Biochemist: What is the target, and what are we starting from?

Structural biologist: It is a CarD-like/TRCF RNAP-interacting domain-containing protein from Actinomycetes, possibly just one domain of it. The site combines short strands with neighbouring loops, and the binder is a 117-residue nanobody. Every structure and outcome here is computed by a prediction model, with no binding measured.

Biochemist: The target sequence is: MTTPAPARRRHLATSPFPPKPDVVITQFAVGDKVCHDSYGVGRVTGVEAHAVTVDFSSRTVRVVSPFSKMEHL

The starting nanobody is: QVQLQESGGGLVQPGGSLRLSCAASGFTFIFYSYRWYRQAPGEEREFVAFINRDGDVTNYADSVKGRFTISRDNGKNTLYLQMNSLKPEDTAVYFCVAKFIGRPSSWGQGTQVTVSS

Backbone model:
Amino acid sequence: MTTPAPARRRHLATSPFPPKPDVVITQFAVGDKVCHDSYGVGRVTGVEAHAVTVDFSSRTVRVVSPFSKMEHL
Amino acid sequence: QVQLQESGGGLVQPGGSLRLSCAASGFTFIFYSYRWYRQAPGEEREFVAFINRDGDVTNYADSVKGRFTISRDNGKNTLYLQMNSLKPEDTAVYFCVAKFIGRPSSWGQGTQVTVSS
């Protein structure tokens, strides 16, 4: 037996309001310009619960939380 | 707390050069990354240049690449912007910005650069 969607049904146990985004999700959105202390300036191209994907000039990096070296430009 | 003071702005002819300085005090300079932004009248602030904490990563807006150089002197607690081959489009107030990750950015008051014949 697989569990194809029981995690999705877990949303029914949440509050009647949409859950607030955690600090990681609220901090970055797709299209944001960011700077990273190691990779320089880039643009967010994807957002996950605990990571963002960023296009830094000629390379793309998946940066995981906590974002100790990255911030908005 | 964090205090930033820009200097070195002025009136210059097209093709000329200026070096902007940003003197920093009230914090440990080497733990911060730095940026230059500029704002022309009636426009939004525009990113110009970035330098990381260690000084080994820099980035520039496309409009200034090859003409502007950001640098930092950790011994003098000073950030610089060397501006060469200046164009009228570079006319703006230039701001230095200090950033420690997880804290709000600290902005200087700005210095005017005017490029006109």

How do they fit together?

Structural biologist: Numbering sequentially along each chain, the binder's Arg35 in CDR1 and Lys99 in CDR3 form salt bridges with the target's Glu71. Framework Phe47 lies against the target's Val41 and Leu73, and Phe50 in CDR2 covers its Cys35, Gly40 and Val41. Also in CDR2, Asn52 and Arg53 meet the target's Asp37, while Asn59 hydrogen-bonds to the backbone of its Val41. In CDR3, Ile101 rests on the target's Ser68 and Lys69.

Biochemist: What's the verdict on the first step, Ser33Glu in CDR1?

Structural biologist: Unfavourable, with far weaker predicted binding. The serine just brushes the target's Asp37, and with glutamate the binder finds no reliable placement. A longer, negative side chain is probably repelled by that aspartate.

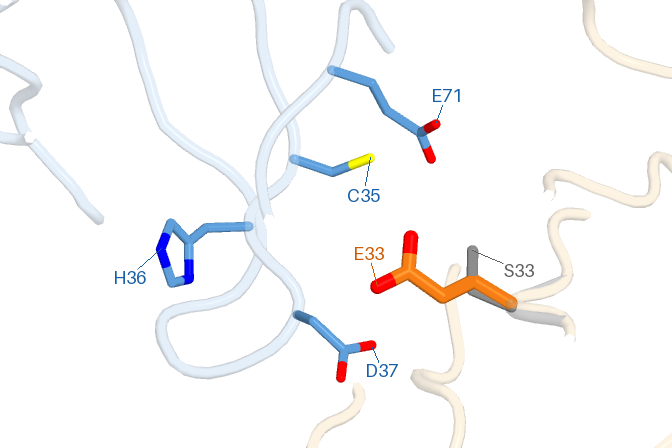
Ser33Glu, overlaid on the earlier pose near the target's Asp37 and Glu71, with the old side chain gray, the new one orange and target residues blue. The close-ups each come from a single predicted structure, whose polar contacts are dashed; the description keeps to bonds found in a majority of the models.

Biochemist: True or false: with Val57Tyr in CDR2, the binder no longer binds as well as the best design so far.

Structural biologist: True, it is predicted to bind less well. Valine grazes the target's Asp37, Ser38, Tyr39 and Gly40. Tyrosine brings a large ring, but its pose is too uncertain to assign contacts.

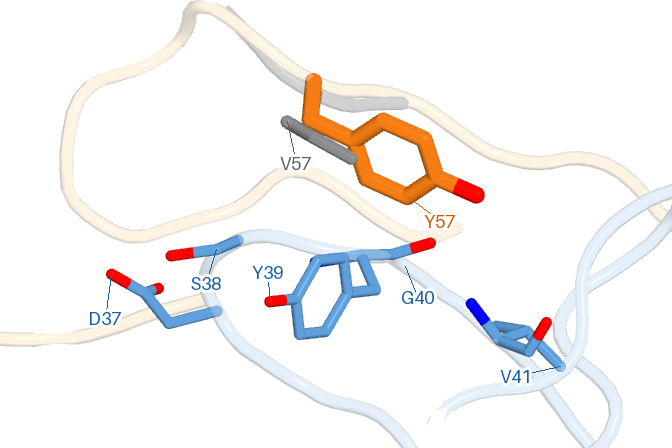
Val57Tyr, overlaid on the earlier pose beside target residues Asp37 to Val41.

Biochemist: Should I prioritize Val57Ser when choosing which binders to make?

Structural biologist: No, predicted binding falls. Serine is small and polar, yet it too exchanges valine's light contacts for an uncertain pose, so excess bulk cannot be the whole explanation here.

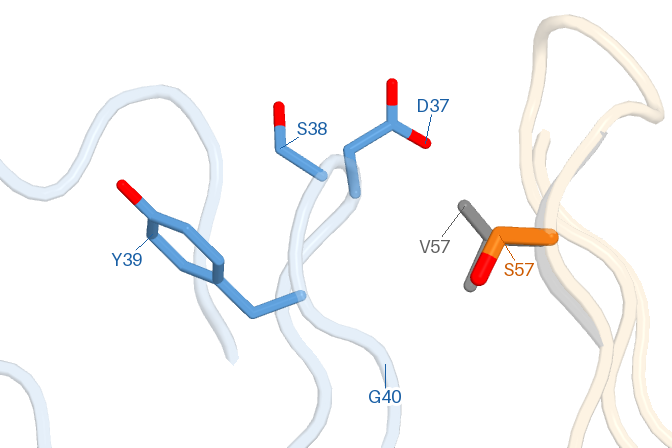
Val57Ser, overlaid on the earlier pose beside target residues Asp37 to Gly40.

Biochemist: Does Val57Phe sacrifice binding strength?

Structural biologist: Yes, the predicted strength drops, again without a dependable pose. Phenylalanine is nonpolar like valine and lacks tyrosine's hydroxyl, so hydrophobicity alone seems insufficient beside this stretch of the target.

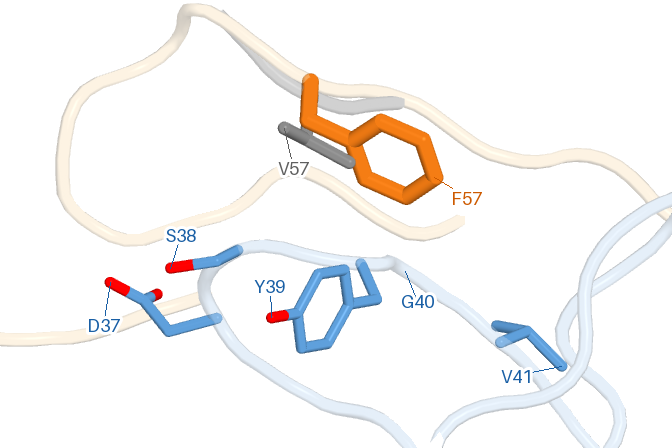
Val57Phe, overlaid on the earlier pose beside target residues Asp37 to Val41.

Biochemist: Is the Ile101Leu variant, in CDR3, going to bind worse?

Structural biologist: No, it is expected to bind about equally. Isoleucine touches the target's Ser68 and Lys69, leucine only Lys69. Elsewhere, the binder's Arg35 gains a salt bridge to the target's Asp37, and its Asn52 gains packing and a backbone hydrogen bond at target Ser38. However, Arg53 stops packing against Asp37 and Lys99 loses its bridge to Glu71. These changes may cancel, and the starting design remains the best so far.

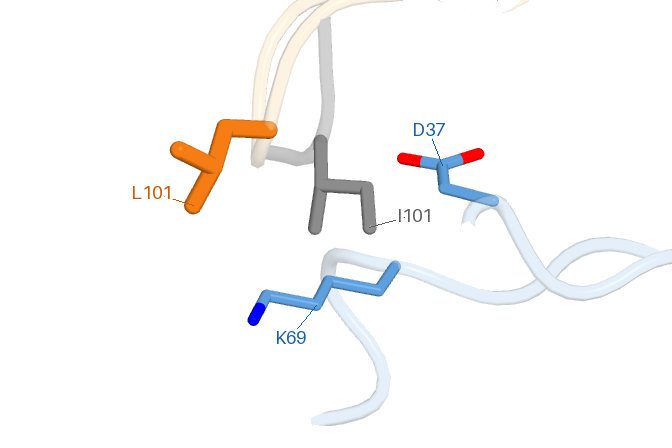
Ile101Leu near the target's Asp37 and Lys69, with the old binder overlaid on the new pose.

Biochemist: Where does Asn59Leu, in CDR2, land relative to the best design so far?

Structural biologist: Below it in predicted binding. Asparagine sits against the target's Gly40 and Val41 and hydrogen-bonds to the Val41 backbone. Leucine is similar in size but its side chain cannot make that bond, and no clear pose emerges.

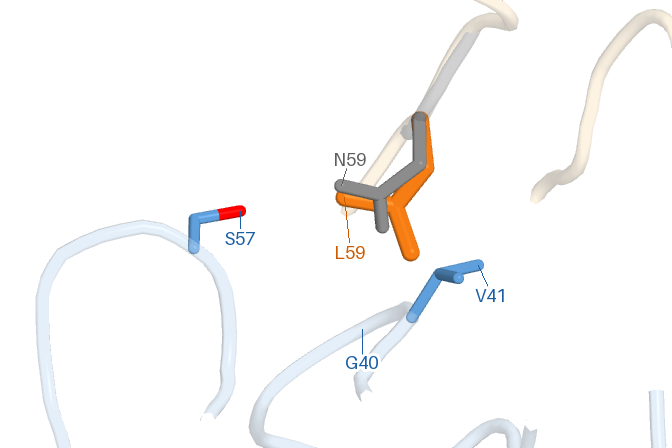
Asn59Leu, overlaid on the earlier pose near the target's Gly40, Val41 and Ser57.

Biochemist: What's the verdict on Asn59Met?

Structural biologist: Unfavourable, with weaker predicted binding and an unresolved placement. Methionine is more flexible than leucine but also lacks the amide. Together, they suggest that the backbone of the target's Val41 needs a polar partner.

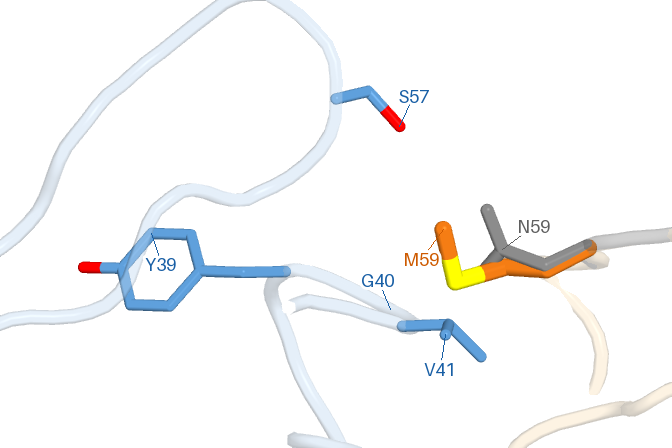
Asn59Met, overlaid on the earlier pose near the target's Tyr39, Gly40, Val41 and Ser57.

Biochemist: True or false: Val57Gln binds less well than the best design so far.

Structural biologist: True, according to the prediction, and the flexible amide gives no trustworthy pose. Aromatic, small and longer polar replacements all fall short, so valine stays. Its compact, branched shape may support CDR2, since its faint target contacts explain little.

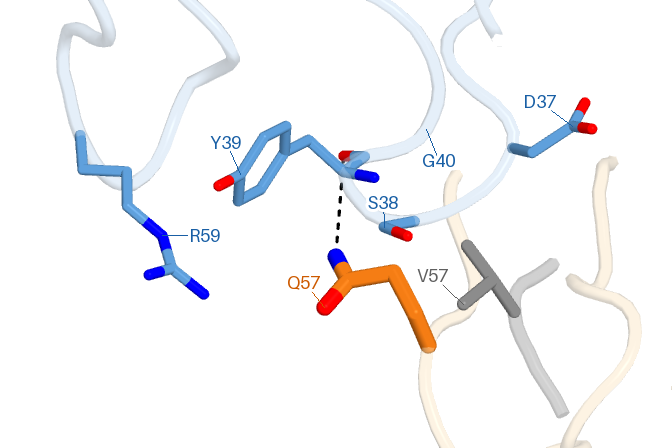
Val57Gln near the target's Asp37, Ser38, Tyr39, Gly40 and Arg59.

Biochemist: Should I prioritize Ile101Pro?

Structural biologist: Yes, predicted binding rises, and this becomes the best design so far. Proline keeps isoleucine's contact with the target's Lys69 but not with Ser68. The binder's Arg35 now packs against the target's Cys35, and its Asn52 engages target Ser38 through packing and a backbone hydrogen bond. Arg53's packing on Asp37 and Lys99's bridge to Glu71 disappear. Leucine makes much the same trade without a gain, so proline's advantage may come from stiffening CDR3.

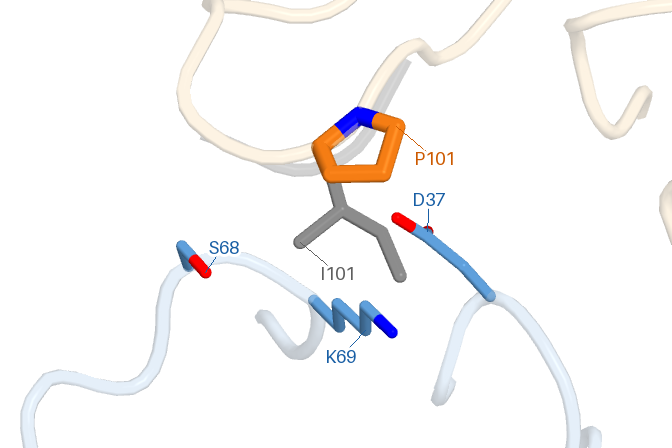
Ile101Pro near the target's Asp37, Ser68 and Lys69, with the old binder overlaid on the new pose.

Biochemist: Does Arg35Gln, in CDR1, sacrifice binding strength?

Structural biologist: Yes, a great deal of predicted strength. Arginine lies against the target's Cys35 and Glu71 and forms a salt bridge with the latter. Neutral glutamine cannot make that bridge, and the pose becomes uncertain, which suggests that positive charge matters here.

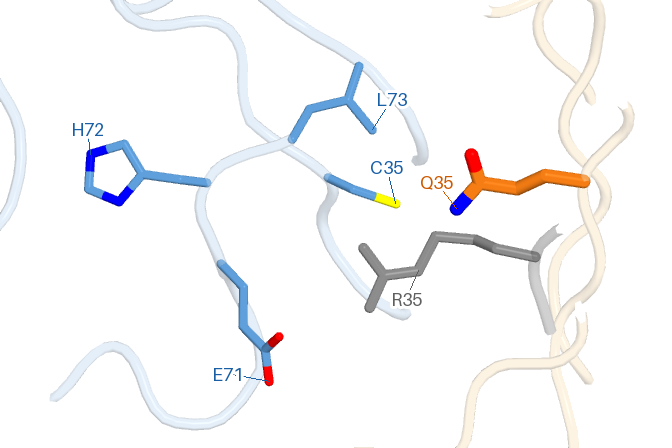
Arg35Gln near the target's Cys35, Glu71, His72 and Leu73.

Biochemist: Is the Phe50Ile variant, in CDR2, going to bind worse?

Structural biologist: Yes, it is predicted to be far worse. The ring spans the target's Cys35, Asp37 and Gly40, whereas isoleucine yields no convincing pose. Glycine has no side chain and leaves a shallow surface, which a flat ring probably covers better than a smaller, branched group.

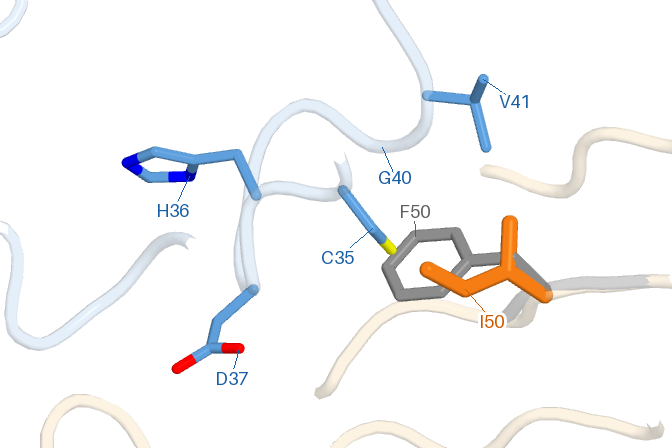
Phe50Ile, overlaid on the earlier pose near the target's Cys35, Asp37, Gly40 and Val41.

Biochemist: Where does Lys99Arg, in CDR3, land?

Structural biologist: Above the best design so far in predicted binding, so it is carried forward with Pro101. By this stage, lysine touches the target's Glu71 and hydrogen-bonds to its Ser68 backbone, without a salt bridge. Arginine keeps both contacts, adds packing against the target's Asp37, and forms salt bridges to both Asp37 and Glu71. The binder's Ser33 also settles against Asp37. The broad guanidinium group seems well suited to reaching two acids at once.

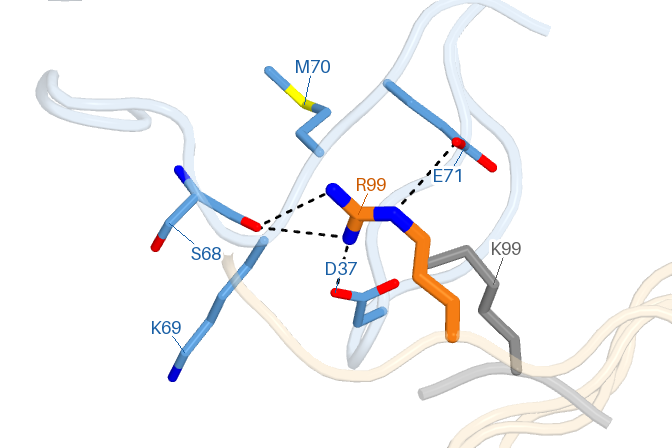
Lys99Arg near the target's Asp37, Ser68, Lys69 and Glu71.

Biochemist: What's the verdict on Arg35Lys?

Structural biologist: Favourable: predicted binding improves, and the substitution is kept. Arginine here now bridges to the target's Asp37 and Glu71. Lysine retains only the Glu71 bridge but packs against the target's Cys35 and Leu73. Elsewhere, the binder's Ser33 and Asn59 lose packing against Asp37 and Gly40, respectively. Unlike glutamine, lysine preserves the charge, and with Arg99 already serving Asp37, its slimmer tip may fit better.

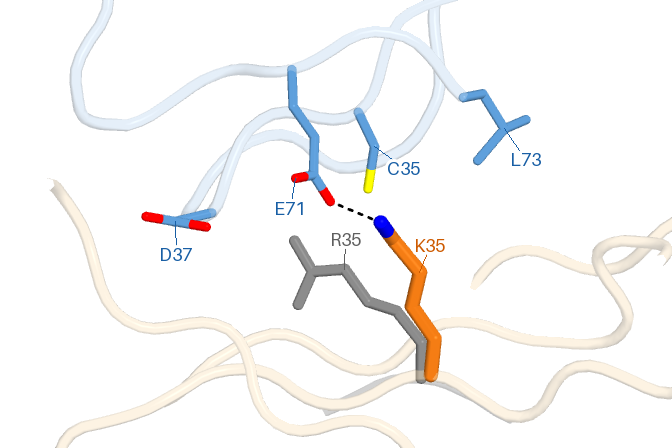
Arg35Lys near the target's Cys35, Asp37, Glu71 and Leu73.

Biochemist: True or false: with Gly102Asn in CDR3, the binder no longer binds as well.

Structural biologist: False, it is predicted to bind about as well. Glycine only skims the target's Ser68, and asparagine makes no lasting target contact, so little seems at stake. The best design so far keeps glycine.

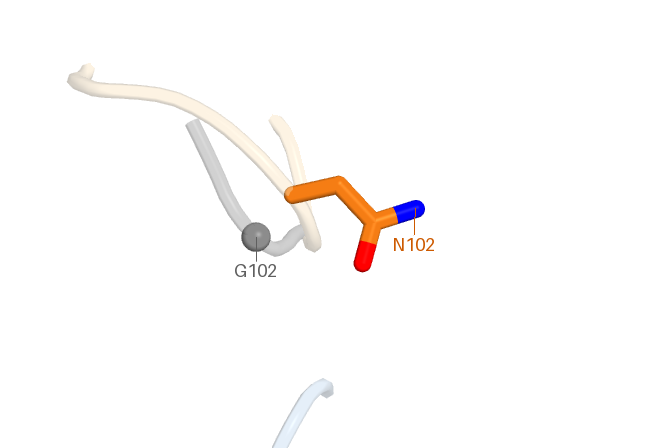
Gly102Asn, with the old binder overlaid on the new pose and no target residue close enough to draw.

Biochemist: Should I prioritize Pro101Leu?

Structural biologist: No, predicted binding falls, so proline stays. It now only grazes the target's Asp37 and Ser68. Leucine packs against target Lys69, and the binder's Gly102 gains a backbone-to-backbone hydrogen bond with Ser68. But the binder's Ser33 loses a hydrogen bond to Asp37, and its Arg99 loses contact with Lys69. This fits the idea that proline helps by shaping the loop more than by touching the target.

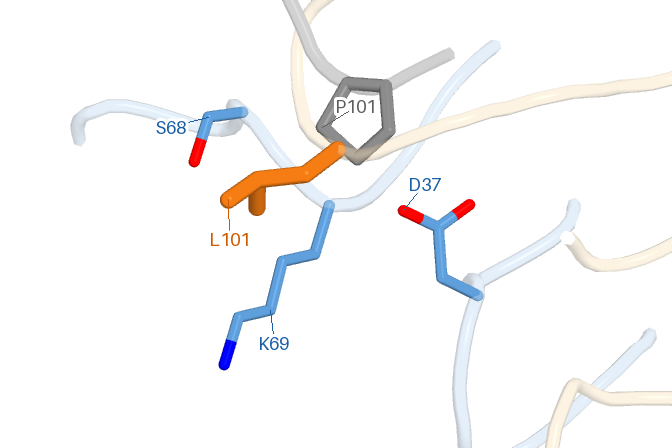
Pro101Leu near the target's Asp37, Ser68 and Lys69, with the old binder overlaid on the new pose.

Biochemist: Does Gly55Ala, in CDR2, sacrifice binding strength?

Structural biologist: No, predicted strength improves, and alanine is kept. Neither residue touches the target consistently, so contacts do not explain the gain. Alanine might restrain the loop, but that is conjecture.

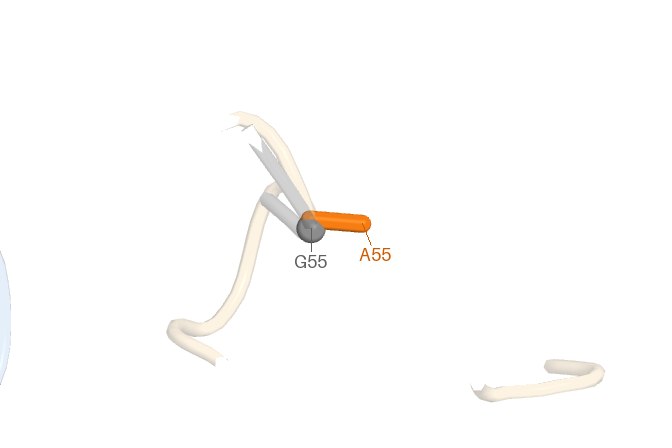
Gly55Ala, with no target residue close enough to draw.

Biochemist: Which design comes out best overall?

Structural biologist: The one combining Arg35Lys, Gly55Ala, Lys99Arg and Ile101Pro. It is predicted to bind far better than the start, and its modelled interface is confident.

Its sequence is: QVQLQESGGGLVQPGGSLRLSCAASGFTFIFYSYKWYRQAPGEEREFVAFINRDADVTNYADSVKGRFTISRDNGKNTLYLQMNSLKPEDTAVYFCVARFPGRPSSWGQGTQVTVSS

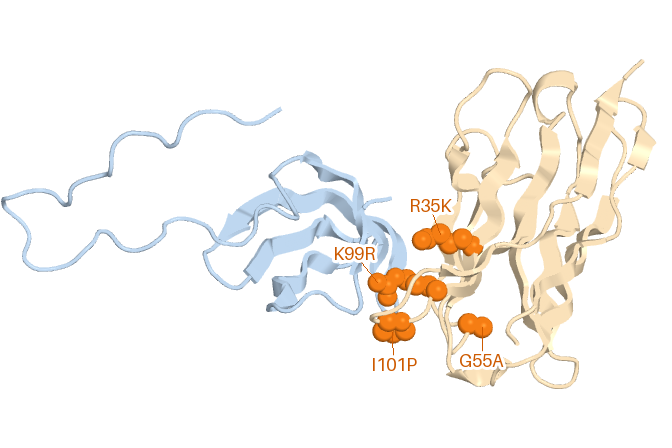
The final complex, with the target pale blue, the binder pale orange and the side chains that differ from the start as orange spheres.

Biochemist: So what does this target want from a binder?

Structural biologist: The predictions favor positive charge facing its Asp37 and Glu71: the binder's Arg99 reaches both, Lys35 pairs with Glu71, and the small Ser33 hydrogen-bonds to Asp37. They favor the aromatic Phe50 over the target's Cys35 and Gly40, and the polar Asn59, which hydrogen-bonds to the target's Val41 backbone and its Ser57. The binder's Phe47 covers target Val41 and Leu73, and its Asn52 bonds to the target's Ser38 backbone, though neither is varied in these steps.

At the binder's margins, the predictions favor Val57, Pro101 and Ala55, possibly for loop shape. They argue against an acid at binder position 33, losing the charge at 35, trading the ring at 50 for a smaller branched group, nonpolar side chains at 59, and aromatic or polar replacements at 57.